The target is DOPA 4,5-dioxygenase from Trichosporonaceae.

Target sequence: MADRFAALKPYFPKLGSPQTSNPDKTELSYEPCPNGDGKSVYNPPREGRSHHYEALYKGEKEGSGEKPWWDFHVYHLPLNPNHVKYAQELYEAVRREFPELRVYRPLGPHPIPMFEVNVFNPLQLGALMSWFVQNRGPCSVLIHPNTGDDVKDHTTNGTWLGEKVPLDVDLLRAVDAMQAEKKEGQ

Starting minibinder sequence: MSKEDYKEFKKLKKELKKEYKKLQEEGGNSSKDWLKLQKLWQEMKPYAKNNPELKREYVELYIELFKV

This is the structural model for those sequences.
């Protein structure tokens, strides 16, 4: 008799594995965390701490020309005058709240208008994300790392606050291909 | 590609670079001024889609002006 679920196996492809830098492979337990909540589990300490508390690669701090750690793209609807007004006020509010962050002039042509803010460390990433959660209003925000793969960073590695804006991924691929051609010519 | 398409793309490119330079020199990018620039950019896109040489120019222009 065939396995009742055998016909479903093609729909459940194997996945890769999440990555951890902790070399300790001892079995984890479900013993309670001694915080009294009765539901959280105790996590054994590790040697050192996660490198994700630090920037993934070195770059200059705010105001530098070097590659940032993460980008925030803040989009608005250009034909809705209330959204246009809000986006301008949001742009100014970000610059007042976080004058230490690198903020660009509003740009097109990311299929609708946007402005960009760069962050250079995990503290800035957390602070700015929390602030946009409460203050973005109707503006959508793409949050993405800078890993060196622009297409992946804007797609698979991207995260959205609010409605997802359909990006011109074909343009991004063309940019990457052109820049790869220049590298090979070196 | 028709000679007229190539001419129109070049006309749009010239206008777009003029508008970009104006915005940079004036020190401000309002959403209204950005919309003018975006309209020119979007009008160029169909020509680039239909012609590999214009596509190369379009991508080079993006890198020059808009990629951060």
């Amino acid at each position: 008799m065939a396995d009742r679920f055998a016909a479903l196996k093609p729909y459940f492809p194997k996945l890769g594995s999440p990555q951890t830098s902790n070399p300790d492979k001892t079995e984890l337990s479900y013993e309670p965390c001694p915080n009294g909540d009765g539901k959280s589990v105790y996590n054994p300490p590790r040697e050192g701490r996660s490198h994700h508390y630090e920037a993934l690669y070195k770059g200059e701090k705010e105001g530098s020309g070097e590659k940032p750690w993460w980008d925030f793209h803040v989009y608005h609807l250009p034909l809705n005058p209330n959204h246009v007004k809000y986006a301008q006020e949001l742009y100014e509010a970000v610059r007042r709240e976080f004058p230490e962050l690198r903020v660009y002039r509003p740009l097109g042509p990311h299929p609708i208008p946007m402005f960009e803010v760069n962050v250079f460390n995990p503290l800035q990433l957390g602070a700015l994300m929390s602030w946009f959660v409460q203050n973005r209003g109707p503006c959508s925000v793409l949050i993405h790392p800078n890993t060196g793969d622009d297409v992946k960073d804007h797609t698979t590695n991207g995260t959205w606050l609010g409605e997802k804006v359909p990006l011109d991924v074909d343009l991004l691929r063309a940019v990457d291909a052109m820049q790869a051609e220049k590298k090979e010519g070196q | 590609m028709s000679k007229e398409d190539y001419k129109e793309f070049k006309k749009l490119k010239k206008e777009l670079k003029k508008e970009y330079k104006k915005l940079q020199e004036e020190g401000g990018n309002s959403s209204k001024d950005w919309l003018k620039l975006q309209k020119l950019w979007q009008e160029m896109k169909p020509y680039a889609k239909n012609n590999p040489e214009l596509k190369r120019e379009y991508v080079e222009l993006y890198i020059e002006l808009f990629k951060v």

All structures and binding effects described here are computed, and none has been measured.

The first mutant changes the binder's Asn29 to Phe, a substitution predicted to boost binding greatly. From its loop, Asn29 touches only the target's Pro106. The phenyl ring keeps that contact and also settles among the target's His76, Ala87, Gln88 and Tyr91, probably burying nonpolar surface that a small amide cannot cover. The binder's Gln24 also gains a hydrogen bond to the backbone of Pro106. This mutant becomes the incumbent.

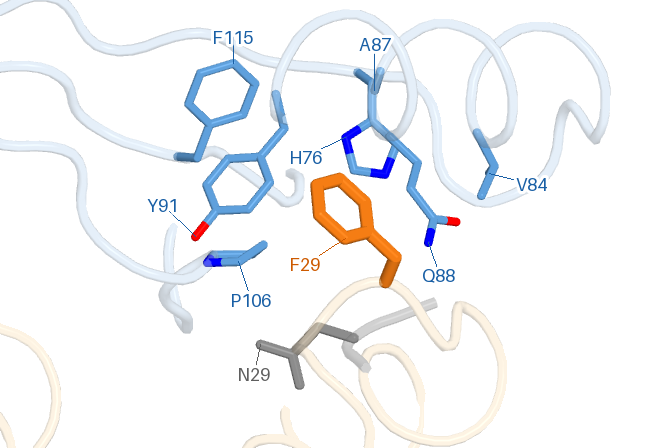
Asn29 to Phe near the target's His76, Gln88, Tyr91 and Pro106, with the old binder laid onto the new pose, the old side chain gray, the new one orange and target residues blue. Only one of the repeated predictions is pictured each time, with dashes for its possible hydrogen bonds; the discussion ignores those that don't recur across predictions.

With Phe29 to Arg, Gln38 to Ile and Lys55 to Met, the binder is predicted to bind less avidly. Arg29 forms a salt bridge with the target's Glu92 but keeps only Gln88 of the ring's partners. Ile38 gains contact with target prolines, while Met55 finds no lasting partner. An exposed ion pair is probably poor compensation for a buried ring, though the substitutions cannot be judged separately.

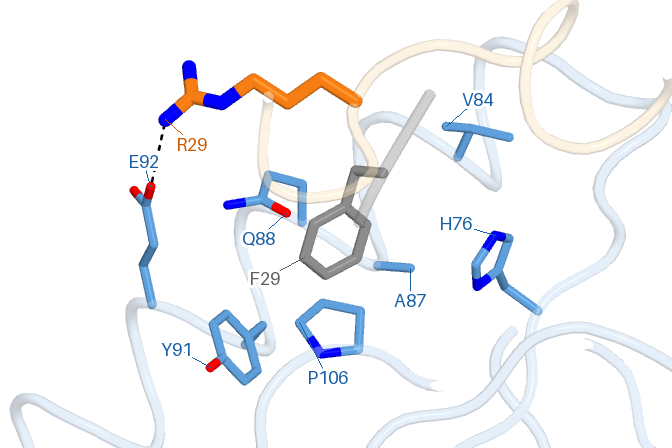
Phe29 to Arg, with the target's His76, Gln88, Tyr91, Glu92 and Pro106.

When Ser31 to Ala, Leu35 to Arg and Glu60 to Arg are introduced, predicted binding declines. Ser31, in the second helix, hydrogen-bonds to the backbone of the target's Pro78, which alanine's methyl group cannot do. Arg35 and Arg60 still meet the target's Leu79 and Met178, respectively. The missing hydroxyl may be responsible, as may the charges placed beside nonpolar residues.

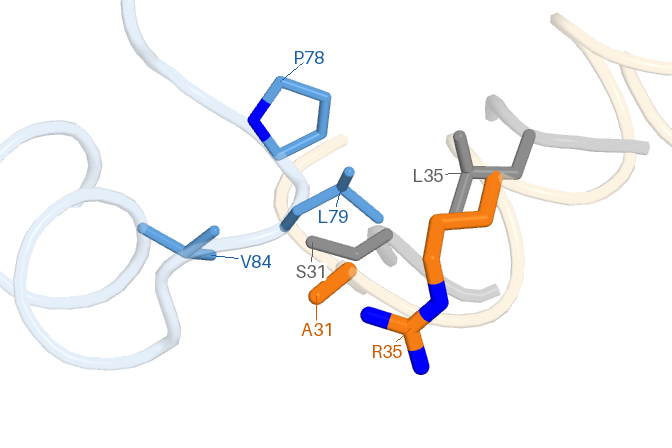
Ser31 to Ala and Leu35 to Arg, with the target's Pro78, Leu79 and Val84.

Carrying Phe29 to Ala, Tyr62 to His and Ile63 to Leu, the binder is predicted to bind far worse than the incumbent. The complex cannot be modelled reliably, so the new contacts are unknown. The substitutions remove the ring at 29 and alter third-helix residues that cover the target's Leu171 and Val175, perhaps weakening separate anchors at once.

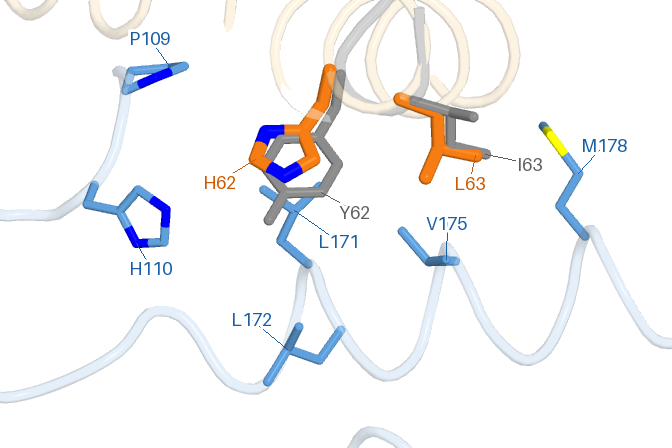
Tyr62 to His and Ile63 to Leu near the target's Leu171 and Val175, with the mutant laid onto the incumbent's pose.

The binder is next altered by Phe29 to Met, and its modelled grip loosens sharply. Met29 leaves the ring's pocket, making only a backbone hydrogen bond to the target's Arg105. The binder's Gln24 and Ser31 also lose their hydrogen bonds to the target backbone. Since methionine is itself nonpolar, the pocket seems to select for shape as well as hydrophobicity.

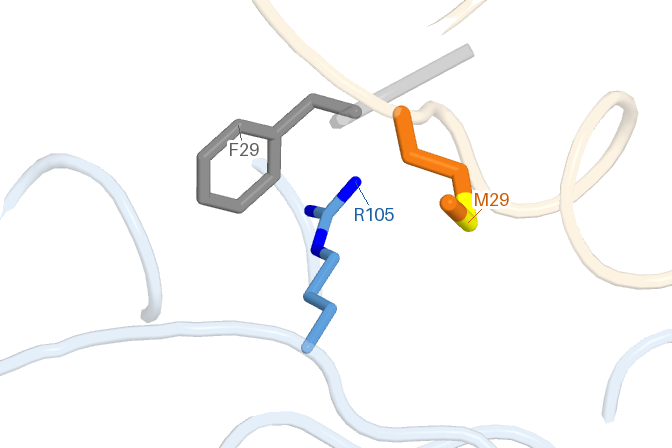
Phe29 to Met beside the target's Arg105, with the old binder laid onto the new pose.

Swapped into the incumbent, Gly28 to Lys, Arg56 to Gln and Glu60 to Met severely impair predicted binding. Lys28 reaches the target's Gln88, and positions 56 and 60 still touch its Met178, but neutral Gln56 forfeits the salt bridge to its Glu181. That loss may matter, and so may giving up a flexible glycine next to Phe29.

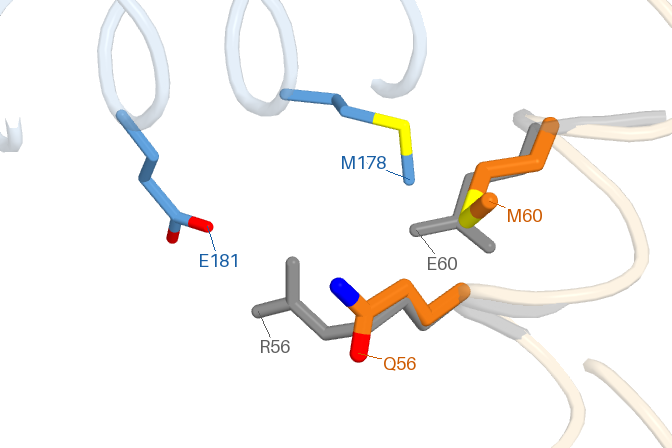
Arg56 to Gln and Glu60 to Met, with the target's Met178 and Glu181.

With Phe29 to Tyr alone, the binder is expected to bind much less avidly. Tyr29 merely grazes the target's Val84, Gln88 and Pro106, and the binder's Gln24 loses its hydrogen bond to Pro106. The only chemical difference is a hydroxyl at the ring's tip, which suggests that the pocket lacks room or a polar partner for it.

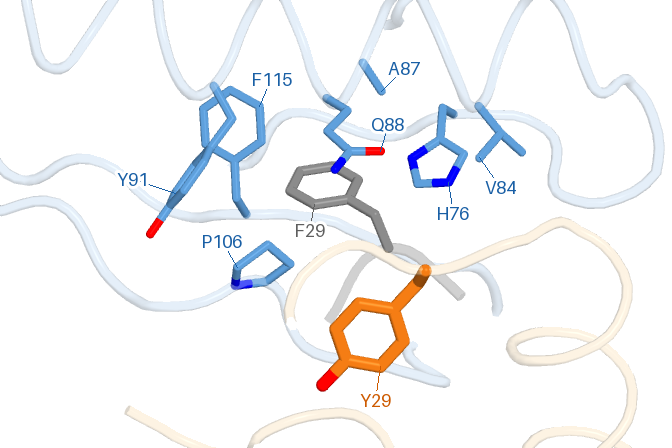
Phe29 to Tyr, with the target's His76, Ala87, Gln88, Tyr91 and Phe115.

When Tyr20 to Asp, Val59 to Thr and Phe66 to Gln are introduced, computed binding holds roughly steady, and the incumbent stays. Position 20 has no persistent contact in either form. Threonine, branched like valine, preserves the contacts with the target's Ala174, Val175 and Met178. Gln66 gives up the ring's hold on the target's Gly108 and Pro109, but the binder's Tyr62 and Leu65 now reach Pro109, possibly compensating.

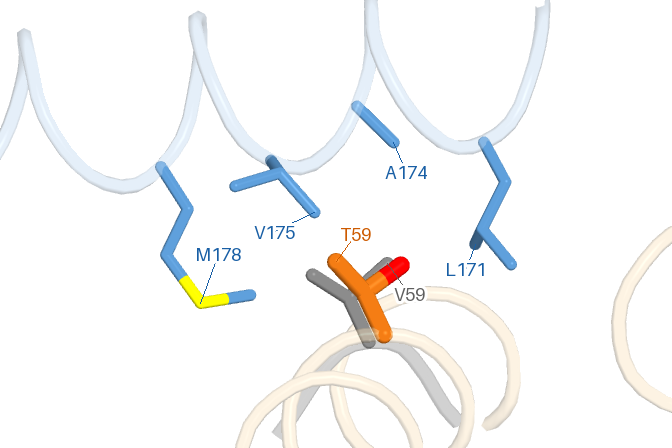
Val59 to Thr, with the target's Leu171, Ala174, Val175 and Met178.

Carrying Phe29 to Ile, Trp34 to Phe and Glu57 to Leu, the binder is expected to bind worse than the incumbent. Ile29 retains much of the pocket but misses the target's Tyr91. Trp34, in the second helix, spans the target's Pro78, Pro111, Ile112 and Pro113, whereas Phe34 reaches only Leu107 and Pro113. Position 57 stays out of contact, so the smaller side chains at 29 and 34 are the likelier causes.

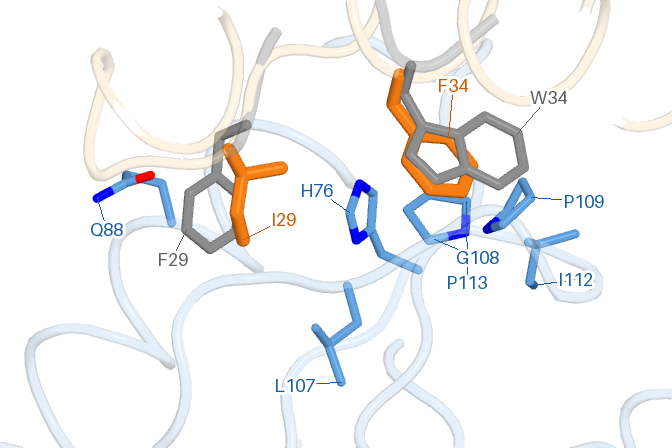
Phe29 to Ile and Trp34 to Phe, with the target's His76, Gln88, Leu107, Ile112 and Pro113.

The binder is altered by Tyr62 to Val, and its predicted grip loosens. Tyr62 lies against the target's Leu171 and Val175. Valine keeps Leu171 and adds Pro109 but loses Val175, while the binder's Lys67 loses both Val175 and a salt bridge to the target's Asp150. A large ring probably helps seat this end of the third helix.

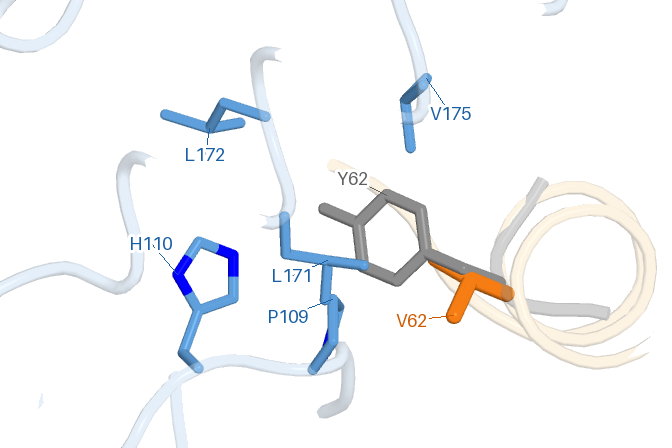
Tyr62 to Val, with the target's Pro109, Leu171 and Val175.

Together, Trp34 to Val, Leu35 to Ile and Val59 to Ile impair modelled binding. Both isoleucines keep their predecessors' partners, and Ile35 adds the target's Pro78. Val34, however, retains only the target's Pro113. The broad indole seems better suited to this proline-rich surface, although its contribution is not isolated.

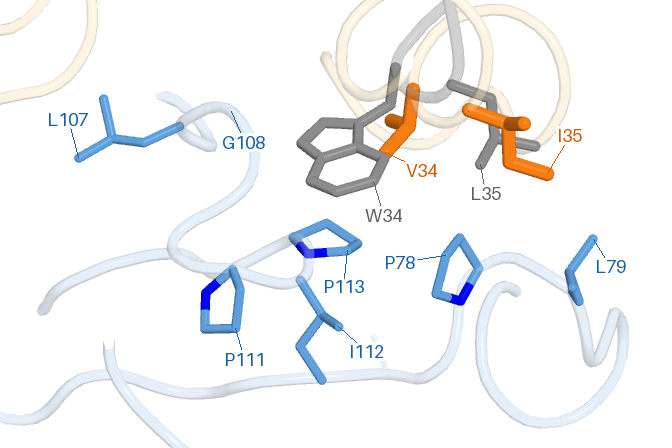
Trp34 to Val and Leu35 to Ile, with the target's Pro78, Leu79, Pro111, Ile112 and Pro113.

With Ser31 to Gln, Leu35 to Gly and Glu60 to Ser, the binder is predicted to bind less avidly. Gln31 shifts the hydrogen bond from the backbone of the target's Pro78 to that of Leu79. Gly35 loses contact with Leu79, and Ser60 scarcely reaches the target's Met178. Reduced coverage could explain the result, as could glycine's tendency to destabilize a helix.

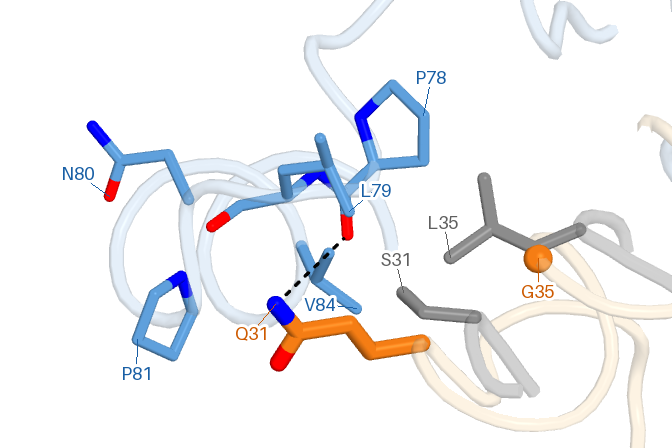
Ser31 to Gln and Leu35 to Gly, with the target's Pro78, Leu79 and Val84.

When Phe29 to Tyr, Lys55 to Tyr and Tyr62 to Phe are introduced, predicted binding declines steeply. Tyr55 meets the target's Ala174, and Phe62 keeps its Leu171 and Val175. Tyr29, however, leaves the pocket for the target's Arg105, the pose shifts, and salt bridges to the target's Asp150 and Asp168 break. Tyr29 alone already carries a large predicted penalty, so little can be inferred about the other substitutions.

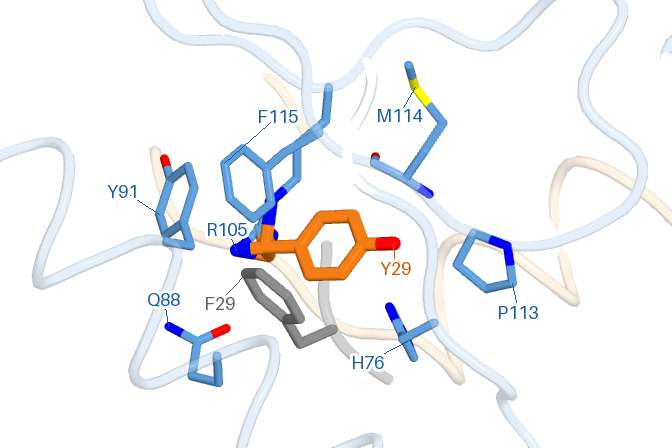
Phe29 to Tyr, with the target's His76, Gln88, Tyr91 and Arg105.

Carrying Lys3 to Met, Glu60 to Lys and Phe66 to Thr, the binder is predicted to bind better than the incumbent, and replaces it. Position 3 makes no stable contact, and Lys60 only brushes the target's Met178. Thr66, late in the third helix, trades the target's Gly108 and Pro109 for His110. Meanwhile the binder's Tyr20, Leu23 and Gln24 close around the target's Leu107. Removing the ring may let the first helix approach this loop.

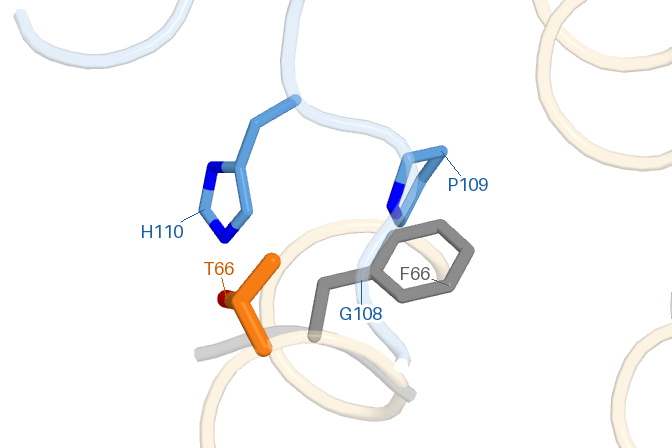
Phe66 to Thr, with the target's Gly108, Pro109 and His110.

The new incumbent is altered by Gln24 to Trp, and its computed grip loosens. Trp24 keeps the backbone hydrogen bond to the target's Arg105 but leans on that residue instead of Leu107. The binder's Tyr20 and Leu23 also lose Leu107, and its Trp34 loses a hydrogen bond to the target's Gly108. The indole may be too bulky to let the first helix sit close.

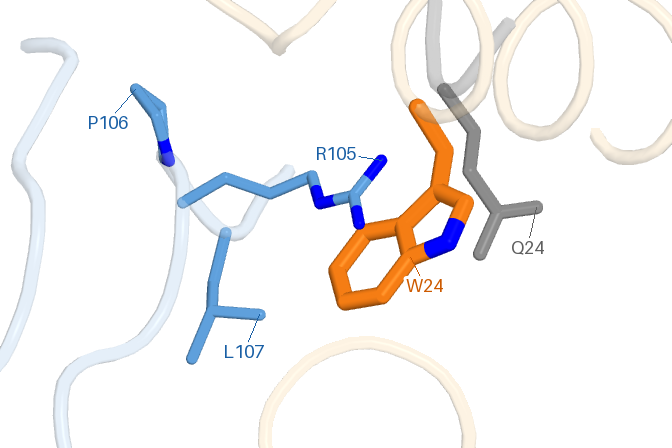
Gln24 to Trp, with the target's Arg105, Pro106 and Leu107.

Swapped into the incumbent, the reversion of Thr66 to Phe impairs predicted binding. The ring returns to the target's Gly108 and Pro109, but the binder's Leu23 and Gln24 lose the target's Leu107, and its Trp34 loses the hydrogen bond to Gly108. Because Met3 and Lys60 remain, this comparison isolates a benefit of Thr66, which probably leaves room for other residues to engage the loop.

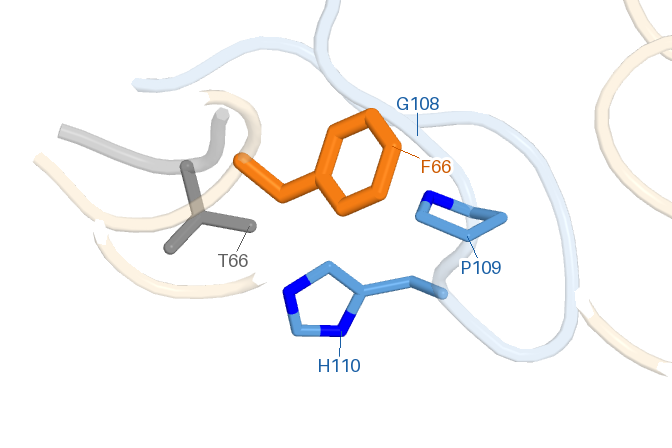
Thr66 to Phe, with the target's Gly108, Pro109 and His110.

The best design overall, predicted to bind far better than the start, carries Lys3 to Met, Asn29 to Phe, Glu60 to Lys and Phe66 to Thr.

Final sequence: MSMEDYKEFKKLKKELKKEYKKLQEEGGFSSKDWLKLQKLWQEMKPYAKNNPELKREYVKLYIELTKV

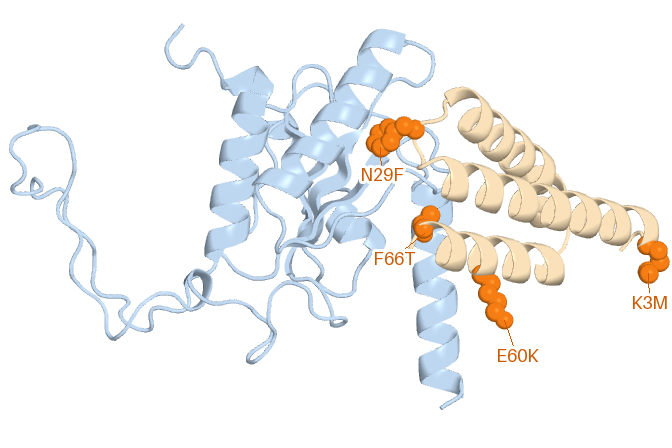
The final complex, with the target pale blue, the binder pale orange and side chains that differ from the start as orange spheres.

Above all, the predictions favor phenylalanine at binder position 29, in the pocket lined by the target's His76, Ala87, Gln88, Tyr91 and Pro106. They also favor a large ring at 62, over the target's Leu171 and Val175. Along the target loop from Leu107 to Pro113, they prefer a fit shared among several binder residues, with Gln24 beside Leu107 and a small Thr66 beside His110.

Evidence from combined substitutions, which is less certain, supports keeping the broad Trp34 against that loop, Ser31 hydrogen-bonded to the target's Pro78, an aliphatic residue at 35, and Arg56 paired with the target's Glu181. The binder's Val59 and Ile63 cover the target's nonpolar surface around Val175. Its Trp41 and Lys45 meet the target's Pro109 and Asp168, respectively, but remain untested. The models discourage tyrosine, methionine or polar residues at 29, shrinking 34 or 62, and placing tryptophan at 24 or phenylalanine at 66, where bulk appears to cost neighboring residues their contacts.